The target was a protein from Aureimonas annotated as carbon monoxide dehydrogenase, possibly a single domain of it. Its binding site combined a helical surface, rich in hydrophobic and basic side chains, with neighbouring strands and loops.

Target sequence: MKIEGEVWLPLERERVWQGLNDPGVLKDCIHACEHLEWVGPDLLEATVAVKVSIARVRFHGTIRLSDVVPAERYVLNGEGRGIAGAASGRAHVHLSDADGGTRLAYRAEASAGGKLAEFGQAWIEKAGRKLAERFFQRFQARIEEGNV

The starting design was a helical minibinder of 80 residues: DKMDELYEYLKNGDDKKVFEILKDLFDGNSKFAKKVLEELKKLYEYYKKNGLLDDEDDEFELGLLMLFILFQIFFEYENQ

Structure prediction before any mutation:
């Protein structure tokens, strides 16, 4: 399953890049993220909590970076823990100068059981696009707040 | 899209139709289909009871949780 998109950000590539590699910034941009920290030089550990009734259900995962070219591109490799062994994803992110700001292009791929992915393909794609849209809206606001 | 059909039946309280869709996904296995049905009903009724279906952001979160439940239980089915 593949999700693609582009966003334009009114900031220089170097500022966008700094935010994309700052766990404090990223935590504020990831839907329902409670915790995000480096646990290795290229490895983030994350906790996402969603509300169910009066309790929060927590999901844990990792994000590993690869193919890093500063201020230009990287690959994010995500794996979930507590999701019964099936969910993983890869996102390619590329930054370029455009119109006095930065064009961010992304292509995300998710691995799930083939029959299940076909069963809910439209929902998965819609969810992924909405999550990406919310991430970049929050990301822009967050890195503009940190930049005086 | 089978997920759209499932959600419409779930909203209408047509548990039998939801179960039939899920049973097809699980190759006729009633145990796993029933497990998903029960979890989806609990989740939907919680959102409905608490007025969380009138806000687009809350309905989006419901959709994510429904997908998560389905993925987790389907993985259990595949690894039995």
């Amino acid at each position: 399953m593949k999700i693609e998109g582009e966003v334009w950000l009114p900031l220089e590539r170097e500022r966008v890049w700094q935010g994309l590699n700052d766990p404090g910034v990223l935590k504020d941009c990831i839907h329902a993220c409670e915790h995000l920290e480096w646990v290795g030089p290229d490895l983030l550990e994350a906790t996402v909590a969603v509300k169910v009734s009066i309790a929060r259900v927590r999901f844990h995962g990792t994000i590993r970076l690869s193919d890093v070219v500063p201020a230009e591109r990287y690959v994010l490799n995500g794996e979930g823990r507590g999701i019964a062994g099936a969910a993983s994803g890869r996102a390619h992110v590329h930054l370029s100068d455009a119109d006095g700001g930065t064009r961010l292009a992304y292509r995300a791929e998710a691995s799930a059981g083939g029959k299940l992915a076909e069963f809910g393909q439209a929902w998965i794609e819609k969810a992924g696009r909405k999550l990406a849209e919310r991430f970049f809206q929050r990301f822009q606001a967050r890195i503009e707040e940190g930049n005086v | 899209d089978k997920m759209d059909e499932l959600y419409e039946y779930l909203k209408n309280g047509d548990d039998k139709k939801v179960f039939e869709i899920l049973k097809d996904l699980f190759d006729g296995n009633s145990k796993f289909a029933k497990k998903v049905l029960e979890e989806l009903k609990k989740l939907y009724e919680y959102y409905k009871k608490n007025g969380l279906l009138d806000d687009e952001d809350d309905e989006f979160e419901l959709g994510l949780l429904m997908l998560f439940i389905l993925f987790q239980i389907f993985f259990e089915y595949e690894n039995q």

All structures and effects on binding described here came from computational prediction, not laboratory measurement. Each mutant carried substitutions in the working design, meaning the best binder sequence at that point.

## Mutant 1

The predicted outcome of Leu6Phe (helix 1) with Phe68Tyr (helix 4) was weaker binding. Position 6 still met target Phe119, but the more polar Tyr68 exchanged target Phe59 for Val57 and a hydrogen bond to the Arg58 backbone. Binder Glu61 and Met66 lost target His31 and Trp123, respectively, suggesting that the larger side chains unsettled the wider interface.

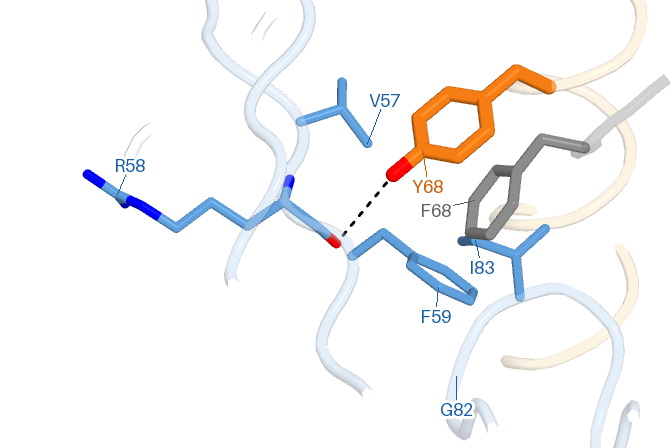
Phe68Tyr (old side chain gray, new orange) beside target Val57, Arg58 and Phe59 (blue). Only one of the repeated predictions is pictured each time, with dashes for its possible hydrogen bonds; the text counts only contacts that most of the models share.

## Mutant 2

Leu70Ile, in helix 4, loosened the binder's modelled hold. Leucine had touched target Leu116 and Phe119, whereas isoleucine reached only Phe119, and other binder contacts with target Phe119 and Trp123 disappeared. As both side chains are hydrophobic, the cost probably came from branching closer to the backbone.

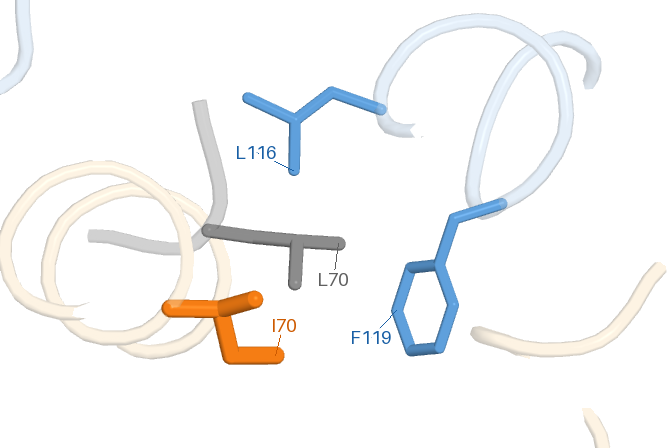
Leu70Ile beside target Leu116 and Phe119.

## Mutant 3

With Leu25Asp (helix 2) and Leu64Val (helix 4), the binder was expected to bind far less avidly. No reliable arrangement of the complex emerged. Leu25 had rested against target Lys115 and Phe119, and Leu64 against target His31 and Leu131. Burying a charge or shortening a hydrophobic side chain could each have been responsible.

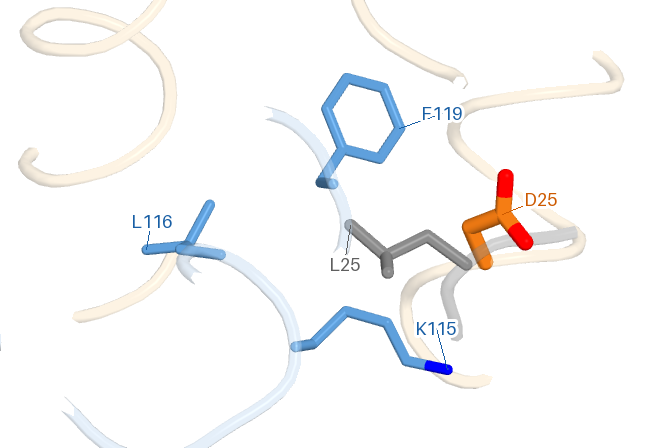
Leu25Asp with target Lys115, Leu116 and Phe119.

## Mutant 4

Leu65Ala, in helix 4, improved predicted engagement and was carried forward. Leucine had packed against target Val50, while alanine only grazed Val50 and Lys51. Target Trp123 gained contacts with binder Asp1 and Phe60 but lost those with Asp4 and Tyr7. Removing bulk beside the target strand may have let the whole binder settle more comfortably.

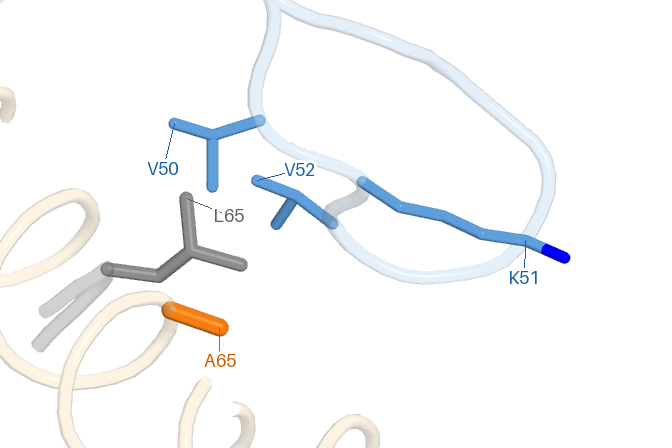
Leu65Ala beside target Val50, Lys51 and Val52.

## Mutant 5

Asp1Ile, at the amino terminus, and Glu56Trp, in helix 4, made the computed hold far looser. The binder could not be placed with confidence. Asp1 had hydrogen-bonded to the backbone of target Ala122 and Trp123, whereas Glu56 only brushed target Lys130. An isoleucine side chain cannot form such bonds, a plausible cause, although the bulky tryptophan may have contributed.

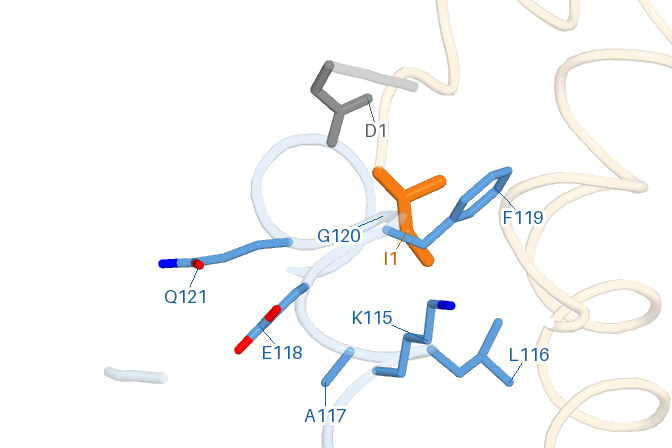
Asp1Ile, overlaid on the earlier design's pose, with target Lys115 through Gln121.

## Mutant 6

With Phe60Tyr and Phe74Trp, both in helix 4, less avid binding was predicted. Tyr60 stayed against target Ala127, Lys130, Leu131 and Arg134 but lost Trp123, while Trp74 reached target Lys115 as well as Leu116. Binder Asp1 lost a hydrogen bond to the target backbone, so the enlarged aromatics may have disturbed the fit despite new contacts from helix 1.

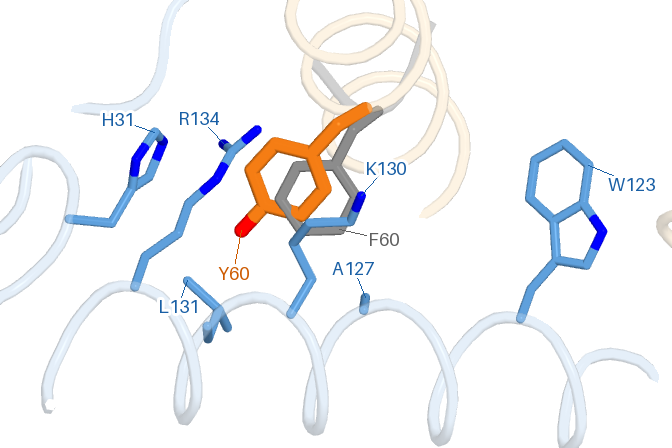
Phe60Tyr among target Trp123, Ala127, Lys130, Leu131 and Arg134.

## Mutant 7

The outcome of Asp4Glu (helix 1) with Ala65Gln was a loss of predicted affinity. Position 4 traded its salt bridge with target Lys126 for packing against Trp123, and Gln65 only skimmed target Lys51 and Val52. Binder Leu43 and Tyr46 parted from target Val52 and Ser53, consistent with renewed crowding near the strand.

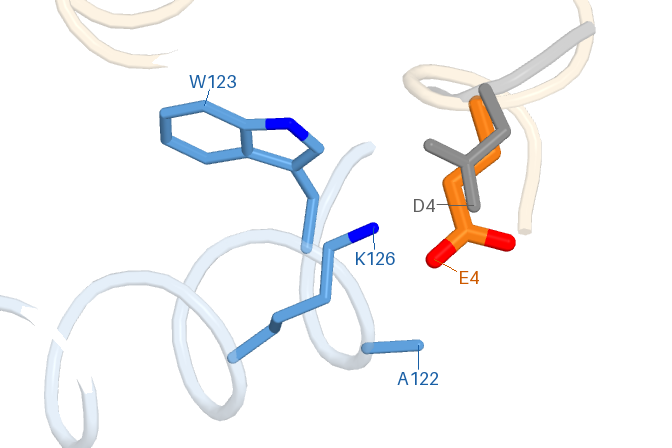
Asp4Glu beside target Ala122, Trp123 and Lys126.

## Mutant 8

Glu61Arg and Ala65Met, both in helix 4, greatly loosened the modelled hold. Glu61 had formed a hydrogen bond with target His31 and a salt bridge with Arg134, and its replacement put a positive charge near that arginine. Met65 lay against target Val50 and Val52. Repulsion was the likeliest explanation, though restored bulk at position 65 may have added to it.

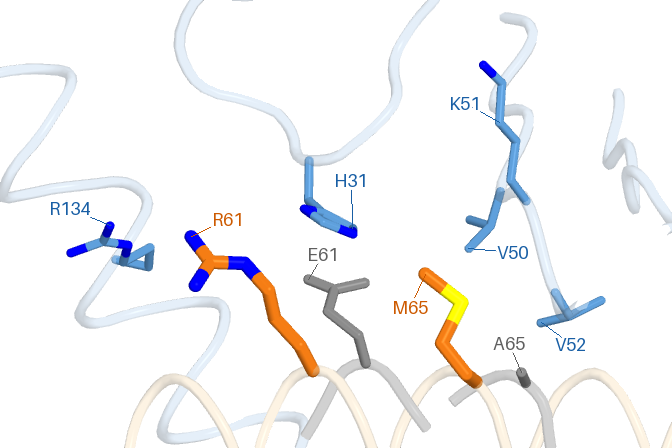
Ala65Met and Glu61Arg with target His31, Val50, Val52 and Arg134.

## Mutant 9

With Leu25Phe (helix 2) and Gln72Lys (helix 4), the binder was expected to bind less avidly. Phe25 retained target Lys115, Leu116 and Phe119, but neighbouring binder Asp24 lost its backbone hydrogen bond to Lys115. Lys72 gave up glutamine's contact with target Ile83 and found no lasting partner, perhaps because a charge suited that nonpolar patch poorly.

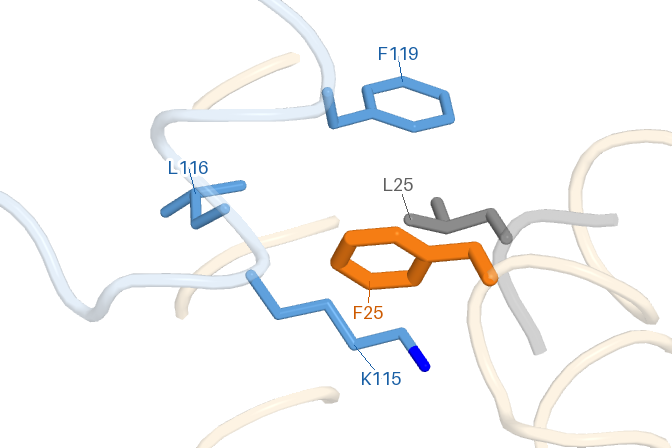
Leu25Phe beside target Lys115, Leu116 and Phe119.

## Mutant 10

Asp4Leu (helix 1) with Leu67Tyr (helix 4) left predicted engagement about the same, and neither was retained. Leu4 lay against target Trp123 but could not form aspartate's salt bridge to Lys126. Tyr67 extended leucine's contact with target Trp123 to Leu116 and Ile124. The broader packing may have offset the lost charge pair.

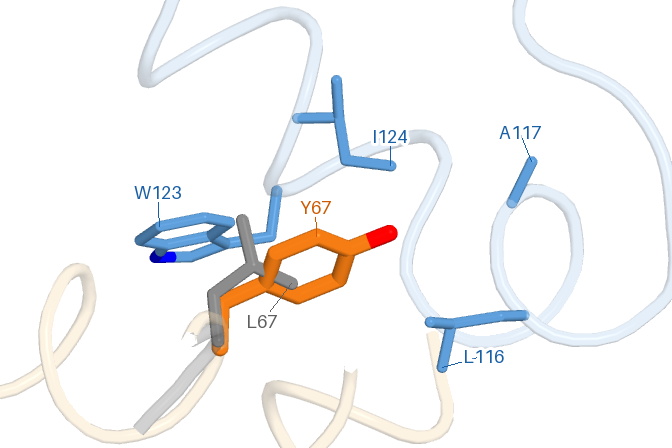
Leu67Tyr among target Leu116, Trp123 and Ile124.

## Mutant 11

Asp1Thr and Phe60Trp gave a looser computed hold. Thr1 kept none of aspartate's contacts with target Gly120, Ala122 and Trp123. Trp60 retained target Lys130, Leu131 and Arg134 but lost Trp123 and Ala127. Nearby, binder Asp57 lost its salt bridge to target Arg134, and Glu61 its hydrogen bond to target His31, possibly displaced by the larger ring.

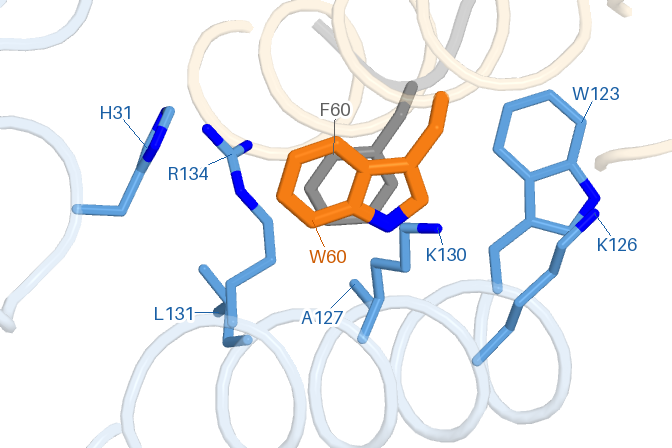
Phe60Trp with target His31, Trp123, Ala127, Lys130, Leu131 and Arg134.

## Mutant 12

With Asp4Lys and Gln72Met, binding was predicted to be less avid. Met72 kept target Ile83 and added Val57, but reversing the charge at position 4 removed the salt bridge to target Lys126 and left no stable contact. That loss may have outweighed the extra hydrophobic packing.

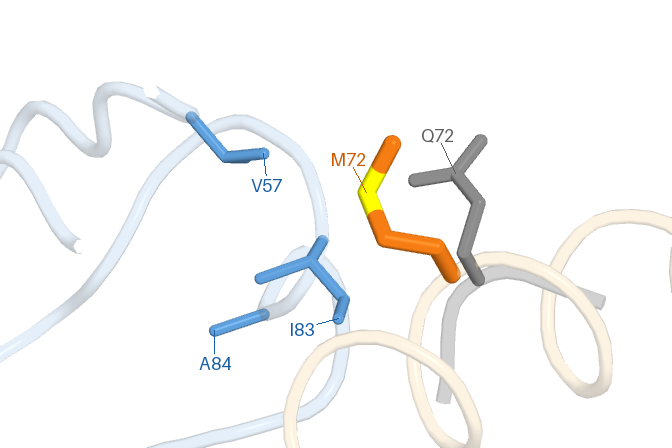
Gln72Met beside target Val57, Ile83 and Ala84.

## Mutant 13

The predicted outcome of Leu67Phe with Phe71Ala, a turn apart in helix 4, was improved engagement, and both entered the working design. Phe67 spanned target Leu116, Trp123 and Ile124, where leucine had met only Trp123. Phe71 had packed against target Ala84, Ala112 and Leu116, but alanine scarcely reached the surface. Moving the aromatic bulk along the helix may have allowed a closer fit, although neither substitution was tested alone.

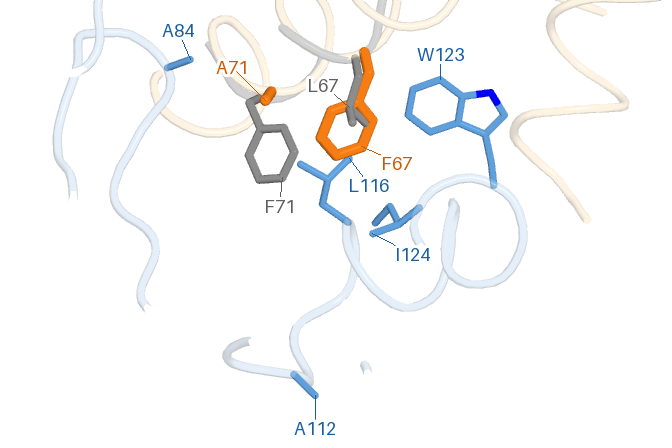
Phe71Ala and Leu67Phe with target Ala84, Ala112, Leu116, Trp123 and Ile124.

## Mutant 14

Tyr46Met, in helix 3, weakened the modelled hold. Tyrosine had covered target Ser53 and Ile54, whereas methionine touched only Ser53. Binder Leu43 and Ala65 also lost contacts with this stretch of the target, suggesting that the rigid side chain supported it better than a flexible one.

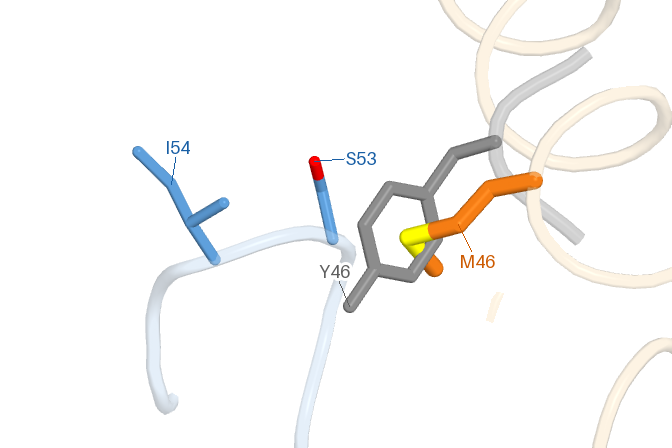
Tyr46Met beside target Ser53 and Ile54.

## Mutant 15

With Met3Phe (helix 1) and Phe68Ala (helix 4), the binder was expected to bind more avidly, and both were kept. Phe3 preserved methionine's packing against target Phe119 and Trp123 and added a backbone-to-backbone hydrogen bond with Phe119. Although smaller, Ala68 touched target Val50, Val57 and Phe59, where phenylalanine had met only Val50. Helix 4 may have approached the strands more closely, but the two contributions could not be separated.

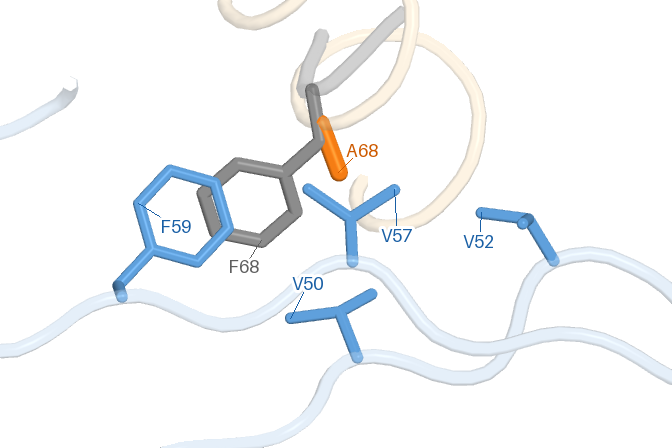
Phe68Ala among target Val50, Val52, Val57 and Phe59.

## Mutant 16

The outcome of Tyr46Phe with Glu56Ile was a loss of predicted engagement. Without its hydroxyl, the ring at position 46 merely brushed target Ser53, while Ile56, like glutamate, hardly touched target Lys130. Losing the hydroxyl or a negative charge near lysine may have mattered, but these small contact changes did not clearly explain the result.

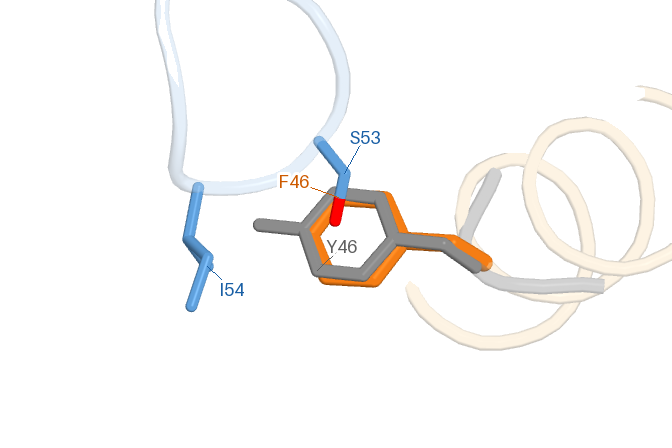
Tyr46Phe beside target Ser53 and Ile54.

## The final design and the target's preferences

Mutant 15 was the best design, combining Met3Phe, Leu65Ala, Leu67Phe, Phe68Ala and Phe71Ala. Its predicted binding was far better than that of the starting design, and its interface was modelled with confidence.

Final sequence: DKFDELYEYLKNGDDKKVFEILKDLFDGNSKFAKKVLEELKKLYEYYKKNGLLDDEDDEFELGLAMFAILAQIFFEYENQ

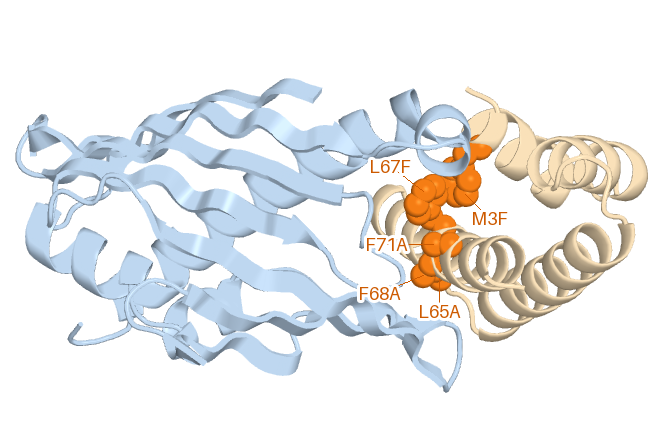
The final complex, with the target pale blue, the binder pale orange and side chains differing from the start as orange spheres.

The predictions favored hydrophobic cover over target Leu116, Phe119, Trp123 and Ile124, supplied by aromatics at binder positions 3 and 67 and leucines at 25 and 70. Binder Phe60 continued that cover towards target Leu131, while Tyr46 supported the target loop at Ser53. Along the rest of helix 4, they favored alanine at positions 65, 68 and 71, although only Leu65Ala was tested alone.

Around this core, the predictions favored acidic binder residues: Asp1 against the target backbone, Asp4 opposite target Lys126, and Asp57 and Glu61 near target Lys130 and Arg134. Subject to the ambiguity of paired substitutions, they argued against replacing Asp1, placing positive charge at positions 4, 61 or 72, burying an acid at 25, or enlarging 60 or 65. At position 70, even isoleucine in place of leucine was disfavored.